Fitting a nanobody to an LprI-domain protein from Helicobacter canis

A site that mixes greasy and charged side chains poses a chemical problem: a binder gains by burying the first, but pays for taking water away from the second. The lysozyme inhibitor LprI N-terminal domain-containing protein of Helicobacter canis presents such a mixture across helices, strands and loops. All structures and outcomes here are model predictions, not experimental results.

Target sequence: MCIAKAGFYVLMCSLCSLRADVEFRSSWQGHYTHKAHKDYTIAIKSCANNLCTLIITKDTKDSTPKLIYQATLRLLDYTRAEVDSACDFALETHLLESSELQIPLHLAITKNTCLQEAPLQVSPHPNKKSNMWERVVVYPSFDCAKARTNNERSICTSTSLTTPLQDIVLNDIYALLLQSLPKQARKSLKASQKQWLSELMLCDGDEQCIAQGYKARIFELENLYASYL

Starting nanobody: QVKLEESGGGLVQAGGSLRLSCAASGSLFLLKTIGWFRQAPGKEREFVADIGVGSGKTYYADSVKGRFTIYRDNYKNTVYLQMNSLKPEDTAVYYCNAVLRVSGVQYWGQGTQVTVSS

In silico complex, binder last:
Amino acid sequence: MCIAKAGFYVLMCSLCSLRADVEFRSSWQGHYTHKAHKDYTIAIKSCANNLCTLIITKDTKDSTPKLIYQATLRLLDYTRAEVDSACDFALETHLLESSELQIPLHLAITKNTCLQEAPLQVSPHPNKKSNMWERVVVYPSFDCAKARTNNERSICTSTSLTTPLQDIVLNDIYALLLQSLPKQARKSLKASQKQWLSELMLCDGDEQCIAQGYKARIFELENLYASYL
Amino acid sequence: QVKLEESGGGLVQAGGSLRLSCAASGSLFLLKTIGWFRQAPGKEREFVADIGVGSGKTYYADSVKGRFTIYRDNYKNTVYLQMNSLKPEDTAVYYCNAVLRVSGVQYWGQGTQVTVSS
């Protein structure tokens, strides 16, 4: 049955399937900088249902960054996104370095009819790292302004990308499982997740402990999803 | 079980073309790579081509470079193998293969027959 809810998406048909959107946010959320354009920042944040807020700012000498552009970014898949507007602005993620999580850390601008800023023009030779925007901050799955536990504070203040990447990936897999599993398996998953979080609290902010706990749980959740299907 | 369903095989004359499709159940989010292997009668299964889900990077066996192109549908859980300039030695069962992103566990389709006649 297709259900309409006020003030948002409507799926209307007698034959429609309600498709749960796959969350791609782990490949996108964060801040990106470019070595050739050090005063510009591309931020992709607040991703839900494959829609994100795209914010581009320029540093000023007055310490308040100037807003250059803000738009709704639609994530098309793991590697492509485009703004939801009359003009074209499109982004492509690139995985240039091997990692356990296989998460891209580079961004190329592939279309731009929206902006005239020279630094924001289409990326030349987008497979070359020096021509790309580098992801320098990863936003975890929770609001860092509301961090309460020592683990959350440690993730939010980490000088590496490891634990915030792990957090967003783990929670994306968890959300995918909740959408995909039958009711009895969902109940078991929720219970095991509560137990895992309780055990992770014993890390008490130790970043290496947190990273190892996340690594093991991501492995378990991925295998659970694969075994279900 | 990640399920992989191949289609598009068949009989074709040498020099002809075919396009194979592999549809994956579930989300490509969990995959590192998805691609193709083939096995001719009496021979070992051999790598043909794959594509990285996160990277989009493609790899080809030397025997198919320049003739085969792998690509994915950005809106579906489907990967295609375009096979051009087919030769009798391309005759094989073609298997879709997916590798999980973190664990590296592999899943295989049931295979689709490609036969290239002279």
């Amino acid at each position: 049955m297709c259900i309409a809810k006020a003030g948002f998406y409507v799926l209307m048909c007698s034959l429609c399937s309600l498709r749960a959107d796959v969350e791609f946010r782990s490949s996108w959320q964060g801040h990106y900088t470019h070595k050739a354009h050090k005063d510009y920042t591309i931020a992709i944040k607040s991703c839900a249902n494959n829609l994100c807020t795209l914010i581009i700012t320029k540093d000023t000498k007055d310490s308040t960054p100037k807003l250059i552009y803000q738009a709704t970014l639609r994530l098309l898949d793991y590697t492509r996104a485009e703004v939801d507007s009359a003009c074209d602005f499109a982004l492509e993620t690139h995985l240039l370095e091997s990692s356990e999580l296989q998460i891209p850390l580079h961004l190329a601008i592939t279309k731009n009819t929206c902006l005239q800023e020279a630094p924001l023009q289409v990326s030349p030779h987008p497979n070359k790292k020096s021509n790309m925007w580098e992801r320098v901050v990863v936003y975890p799955s929770f609001d860092c302004a509301k961090a309460r536990t020592n683990n959350e504070r440690s993730i939010c203040t980490s000088t590496s990308l490891t634990t915030p990447l792990q957090d967003i990936v783990l929670n994306d897999i968890y959300a995918l499982l909740l959408q995909s599993l039958p009711k009895q398996a969902r109940k078991s998953l929720k219970a095991s997740q509560k137990q895992w979080l309780s055990e992770l609290m014993l890390c008490d902010g130790d970043e290496q402990c947190i990273a190892q706990g996340y690594k093991a749980r991501i492995f378990e959740l991925e295998n659970l999803y694969a075994s279900y299907l | 079980q990640v399920k992989l369903e191949e289609s598009g095989g068949g009989l074709v004359q040498a020099g002809g073309s075919l396009r194979l499709s592999c549809a994956a159940s579930g989300s490509l989010f969990l995959l590192k790579t998805i691609g193709w292997f083939r096995q001719a009668p009496g021979k070992e299964r051999e790598f043909v081509a794959d594509i990285g889900v996160g990277s989009g990077k493609t790899y080809y066996a030397d025997s198919v470079k320049g003739r085969f192109t792998i690509y994915r549908d950005n809106y579906k859980n489907t990967v295609y193998l375009q096979m051009n300039s087919l030769k009798p030695e391309d005759t094989a069962v073609y298997y879709c293969n997916a590798v999980l992103r973190v664990s590296g566990v592999q899943y295989w389709g049931q295979g689709t027959q490609v036969t290239v006649s002279s």

Numbering runs sequentially along each chain, without an antibody scheme. At the outset, the binder's CDR1 lies against target I173, L176 and Y225, its CDR2 touches Y78 and L95, and its CDR3 gathers around E222. Each mutant is made from, and compared with, the best so far, called the working design.

1. Following S to N at position 55 and S to D at position 103, the complex shows greatly impaired predicted binding. The model cannot place this mutant reliably. Binder S55 had rested on target L95, while S103 had hydrogen-bonded to target E222. Aspartate would set one negative charge beside another, a plausible cause, though either mutation could contribute.

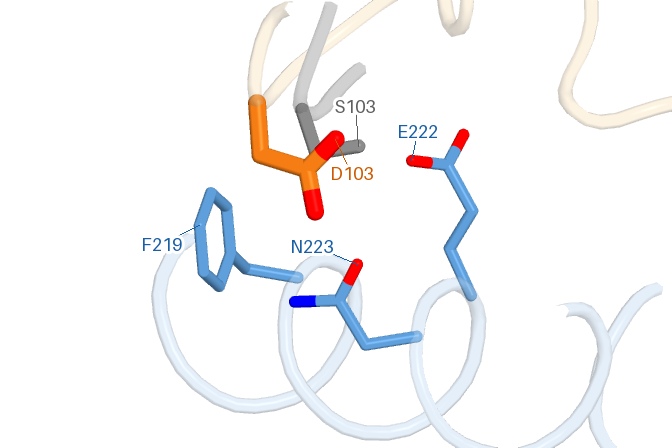
S to D at 103, overlaid on the earlier pose near target F219, E222 and N223, with the old side chain gray, the new one orange and target residues blue. Only one of the repeated predictions is pictured each time, with dashes for its possible hydrogen bonds; only those that persist from model to model count as bonds in the text.

2. Mutating R to N at position 101 and V to S at position 102 likely disfavors complex formation severely. No dependable binding geometry emerges. Binder R101 had hydrogen-bonded to the backbone of target L101, and V102 had covered target I218 and F219. Asparagine has less reach than arginine, and serine offers little to nonpolar neighbors, so both may hurt.

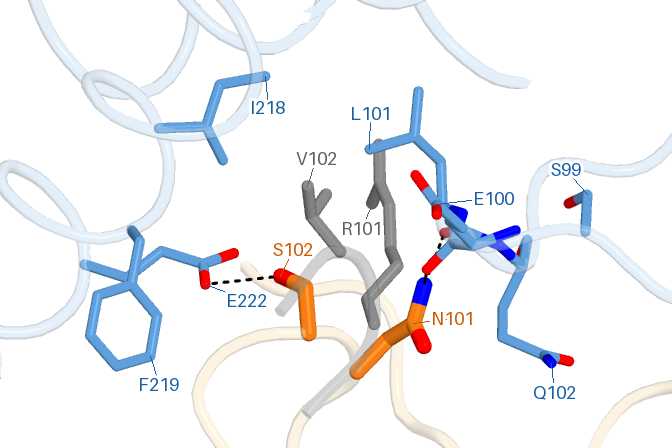
R to N at 101 and V to S at 102, with target L101, Q102, I218, F219 and E222.

3. With G to R at position 56 and V to F at position 102, the modelled association seems to improve. Where glycine made no lasting contact, binder R56 hydrogen-bonds to target T79 and the backbone of T93. Binder F102 keeps target I218 and E222, gives up F219, and reaches L101, V169 and I173, apparently filling a hydrophobic patch more fully. Both mutations enter the working design, their separate contributions unknown.

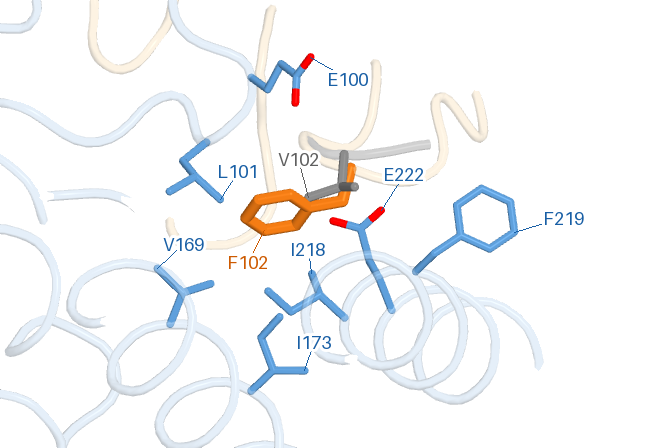
V to F at 102, with target L101, V169, I173, I218, F219 and E222.

4. Following L to Y at position 100 and S to F at position 103, the binder is predicted to bind far more weakly. Its placement becomes uncertain. Both original residues contacted target E222. Phenylalanine cannot replace the serine's side-chain hydrogen bond, and two new rings may crowd this helix.

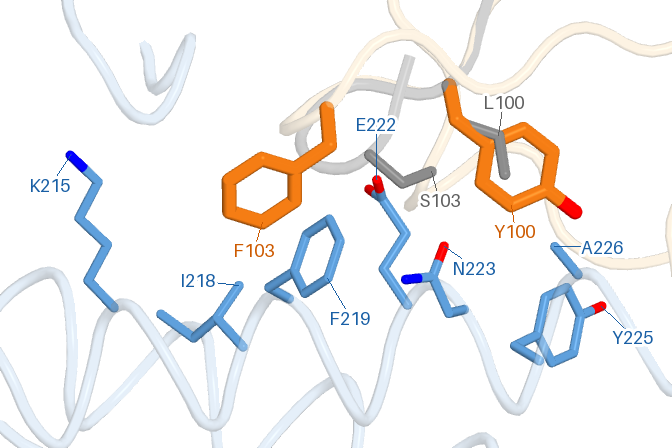
L to Y at 100 and S to F at 103, with target F219, E222, Y225 and A226.

5. Mutating V to I at position 99 and F to I at position 102 leaves the predicted hold about as it was. Binder position 99 makes no persistent target contact with either residue. I102 retains target I218 and E222 but loses L101, V169 and I173, and binder R101 loses its backbone bond to E222. These losses do not explain the even result. The working design stays.

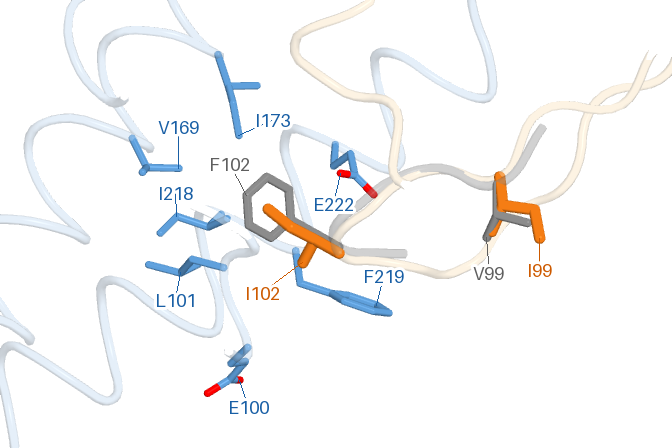
V to I at 99 and F to I at 102, with target L101, V169, I173, I218 and E222.

6. After R to L at position 101 and S to Y at position 103, the binder is expected to hold on far more loosely than the working design. No convincing complex forms in the model. Leucine cannot make binder R101's side-chain bonds to the backbone of target L101 and Q102. Tyrosine keeps a hydroxyl, but probably holds it too far out to mimic serine at target E222.

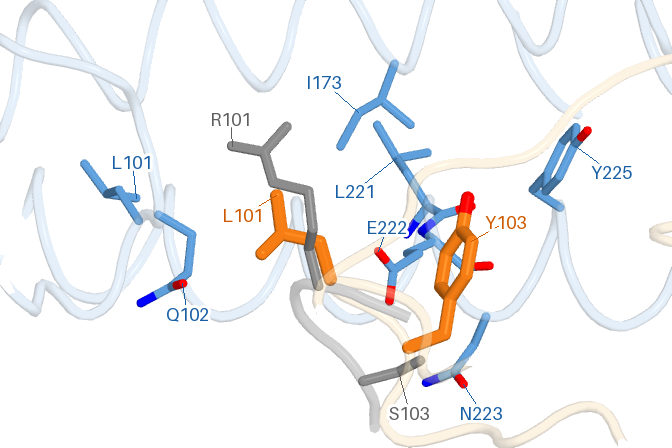
R to L at 101 and S to Y at 103, overlaid on the earlier pose near target L101, Q102 and E222.

7. Following S to M at position 55 and F to N at position 102, computed binding is heavily impaired, with no trustworthy pose. Asparagine would bring a polar amide to target V169, I173 and I218, where the binder's ring had been. That seems the likelier problem, although the longer methionine could also fit poorly beside target L95.

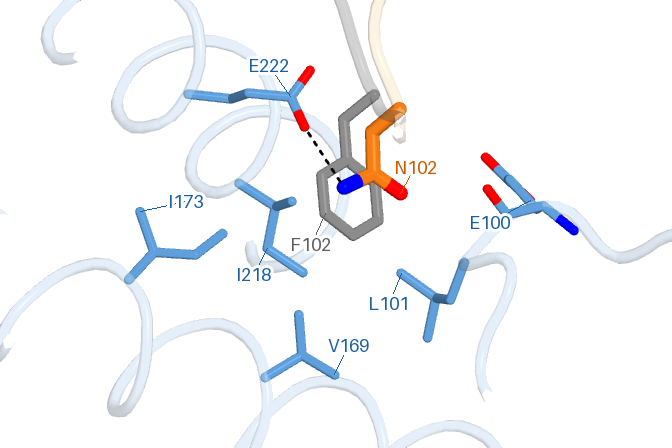
F to N at 102, with target L101, V169, I173, I218 and E222.

8. Mutating L to F at position 100 and V to R at position 105 likely favors complex formation. Binder L100 had packed only against target E222, whereas F100 spreads over E222, Y225 and A226. A broad ring plausibly covers this helix face better. Binder R105 touches target A226 just as valine did, so the visible gain is at 100, but the pair is tested together. Both are kept.

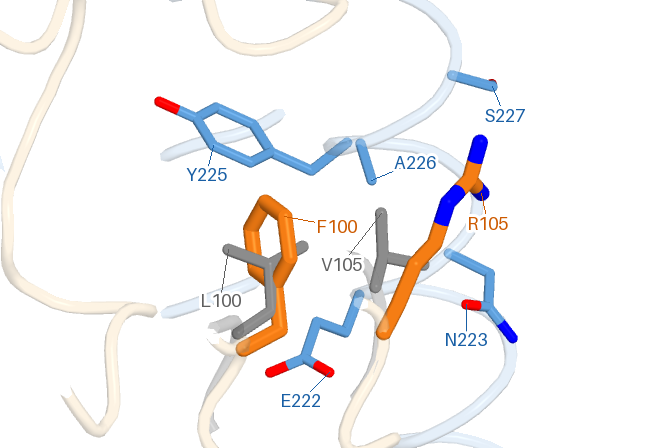
L to F at 100 and V to R at 105, with target E222, Y225 and A226.

9. With F to A at position 100 and F to I at position 102, the predicted association seems to deteriorate. Binder A100 only grazes target E222 and leaves Y225 and A226, while I102 trades target V169 and I173 for F219. Since isoleucine at 102 was tolerated in mutant 5, losing the ring at 100 is the more probable cause.

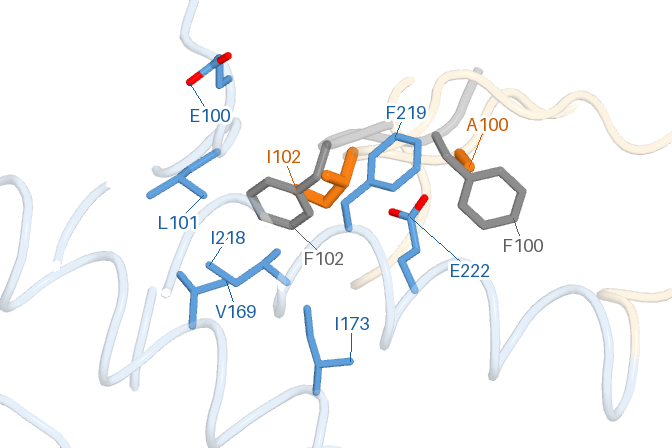
F to A at 100 and F to I at 102, with target V169, I173, I218, F219 and E222.

10. Following F to K at position 102 and R to S at position 105, the binder is computed to bind much more weakly. The model settles on no clear arrangement. Although target E222 is nearby, lysine would carry a charge toward V169, I173 and I218, where shedding water is probably costly. Serine may also forfeit the binder's contact with target A226.

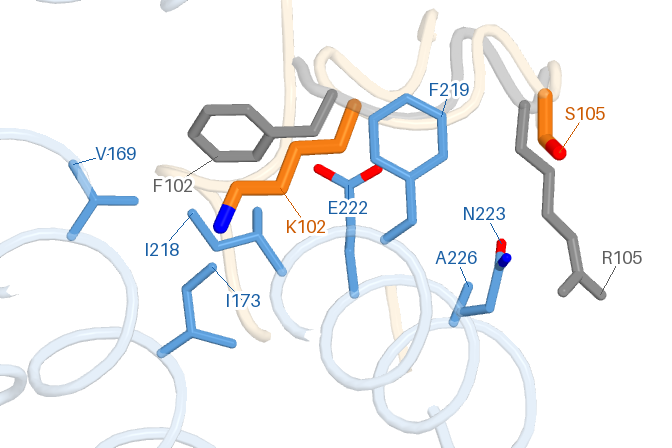
F to K at 102 and R to S at 105, overlaid on the earlier pose near target V169, I173, I218, E222 and A226.

11. Mutating F to N at position 29 and K to P at position 57 leaves the modelled hold looser. Binder F29 had packed against target F24, Y78, D172 and I173. N29 keeps only F24 and adds a hydrogen bond to E23, apparently a poor exchange. Proline may also distort CDR2, where binder S55 loses target L95 and R56 loses a bond to the backbone of T79.

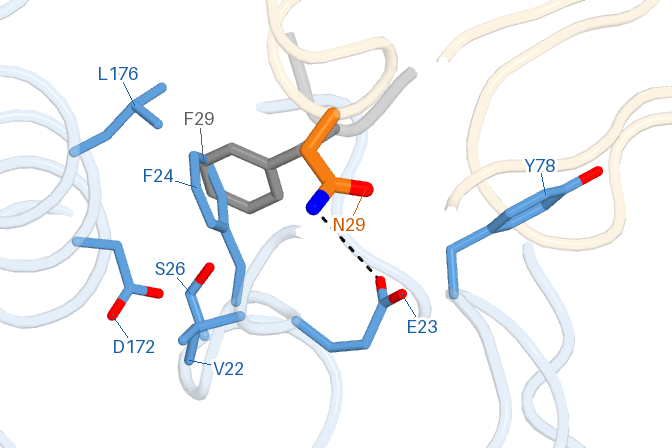
F to N at 29, with target E23, F24, Y78 and D172.

12. After G to Y at position 54 and V to I at position 99, the binder is predicted to hold on more tightly than the working design. Glycine only brushed the target, but Y54 packs against target Y78, L95 and P104. Binder S27 and L28 also gain hydrogen bonds to Y78, although F100 loses target Y225. I99 again makes no lasting contact, which points to the new ring as the likelier source. Both mutations carry forward.

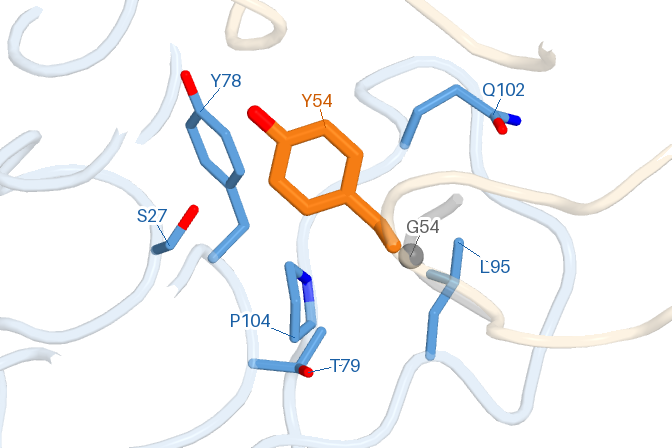
G to Y at 54, with target Y78, T79, L95 and P104.

13. Following Y to F at position 54 and Y to H at position 59, the complex shows improved predicted binding. Binder F54 keeps target Y78 and L95 and exchanges P104 for T79, suggesting that the ring matters more than its hydroxyl. H59 only skims target E97. Binder N74 and Y75 gain contacts with target R19, while F29 loses I173. No single cause stands out, and both mutations join the working design.

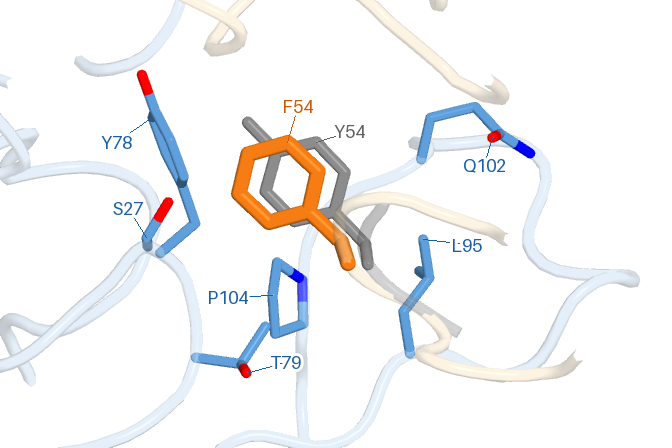
Y to F at 54, with target Y78, T79, L95 and P104.

14. Mutating L to F at position 30 and G to R at position 104 likely disfavors complex formation. Binder F30 touches the same target residues as leucine (I173, L176, E222 and Y225), so its bulk reaches nothing new. R104 bonds to the backbone of target S99 and E100, but binder Q1 and V2 lose contacts with the target's terminal Y228 and L229. Either larger side chain may be shifting the binder.

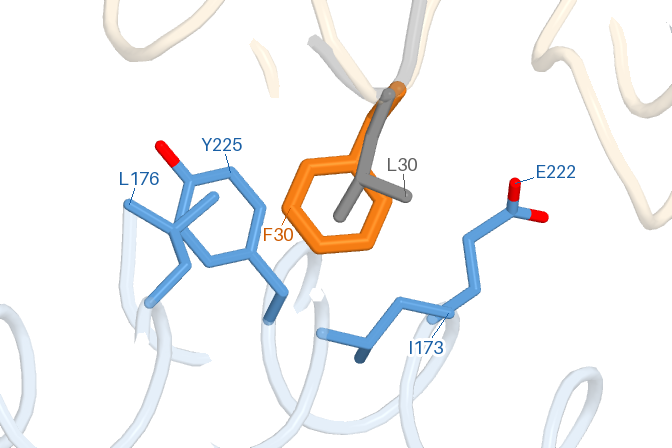
L to F at 30, with target I173, L176, E222 and Y225.

15. With V to I at position 53 and F to I at position 102, the computed association seems to hold. Binder I53 rests on target Y78 as valine did. I102 keeps target I218 and E222, and swaps Q102, V169 and I173 for L101 and F219. Binder F54 loses target T79 and L95 at no evident net cost. Position 102 again appears to accept a branched hydrophobic residue, but the working design is unchanged.

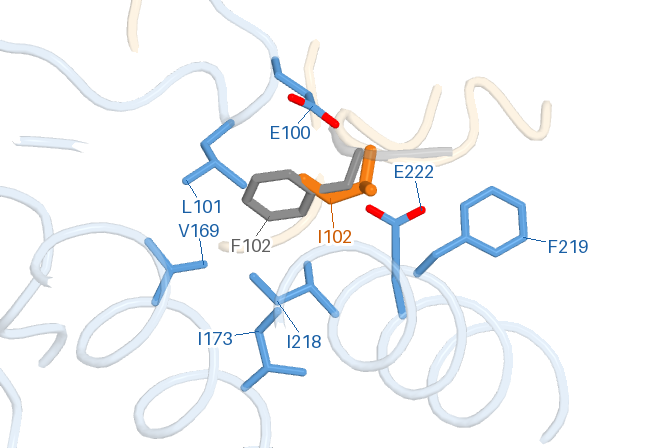
F to I at 102, with target L101, V169, I173, I218, F219 and E222.

16. Following L to K at position 30 and S to F at position 103, the binder is expected to bind far more weakly. The model finds no reliable fit. Lysine would bring charge against target I173, L176 and Y225, and phenylalanine again removes the binder hydroxyl that bonds to target E222. Either could account for the loss.

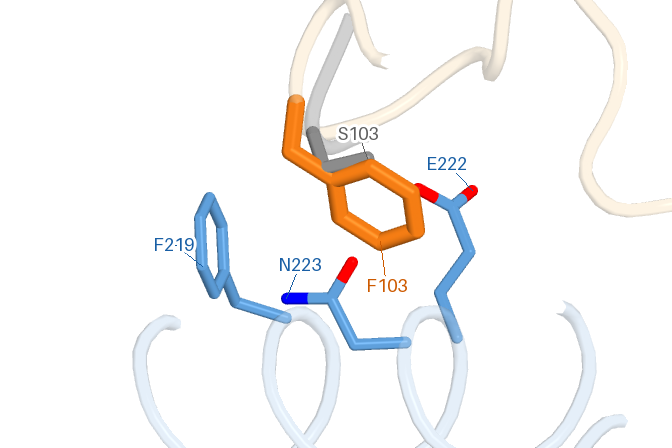
S to F at 103, overlaid on the earlier pose near target F219, E222 and N223.

17. Mutating L to F at position 28 and F to N at position 102 leaves the predicted hold much looser, and the pose unresolved. Binder L28 had packed against target Y78, where a ring might not fit. Asparagine at 102, shared with mutant 7, is the stronger suspect because it again sets a polar group against the hydrophobic patch.

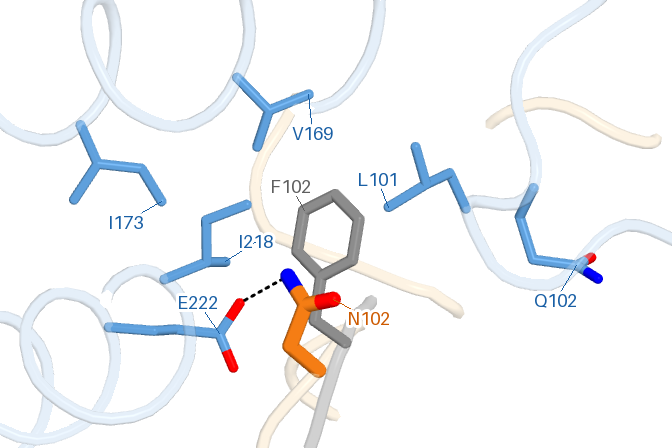
F to N at 102, with target L101, Q102, V169, I173, I218 and E222.

The best design overall is mutant 13, which differs from the start by F54, R56, H59, I99, F100, F102 and R105. It is predicted to bind far better than the starting nanobody, with a confidently modelled interface.

Final sequence: QVKLEESGGGLVQAGGSLRLSCAASGSLFLLKTIGWFRQAPGKEREFVADIGVFSRKTHYADSVKGRFTIYRDNYKNTVYLQMNSLKPEDTAVYYCNAIFRFSGRQYWGQGTQVTVSS

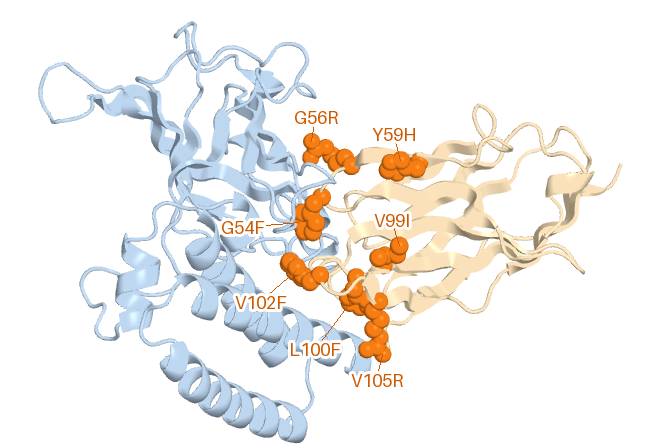
The final complex, with the target pale blue, the binder pale orange and side chains that differ from the start as orange spheres.

What does this target want? Because mutations came in pairs, each preference is an inference. In CDR3, the predictions favor a hydrophobic residue at binder position 102, facing target I218 and its neighbors: phenylalanine and isoleucine serve about equally, while every mutant with serine, asparagine or lysine there fares far worse. They favor phenylalanine at 100, across target E222, Y225 and A226. They also favor keeping binder R101 for the target's backbone and the small S103 for its hydrogen bond to E222.

In CDR1 and CDR2, the predictions favor binder F29 and L30 against the target's largely nonpolar surface, and an aromatic ring at 54, preferably phenylalanine, against target Y78 and L95. Arginine suits 56, where it bonds to target T79 and, in the final model, forms a salt bridge with E92. The binder's first residues need to stay within reach of target L229.

The predictions argue against polar or charged residues at binder positions 29, 30 and 102, acid or bulk at 103, and alanine at 100, and more tentatively against proline at 57 and extra bulk at 30 or 104.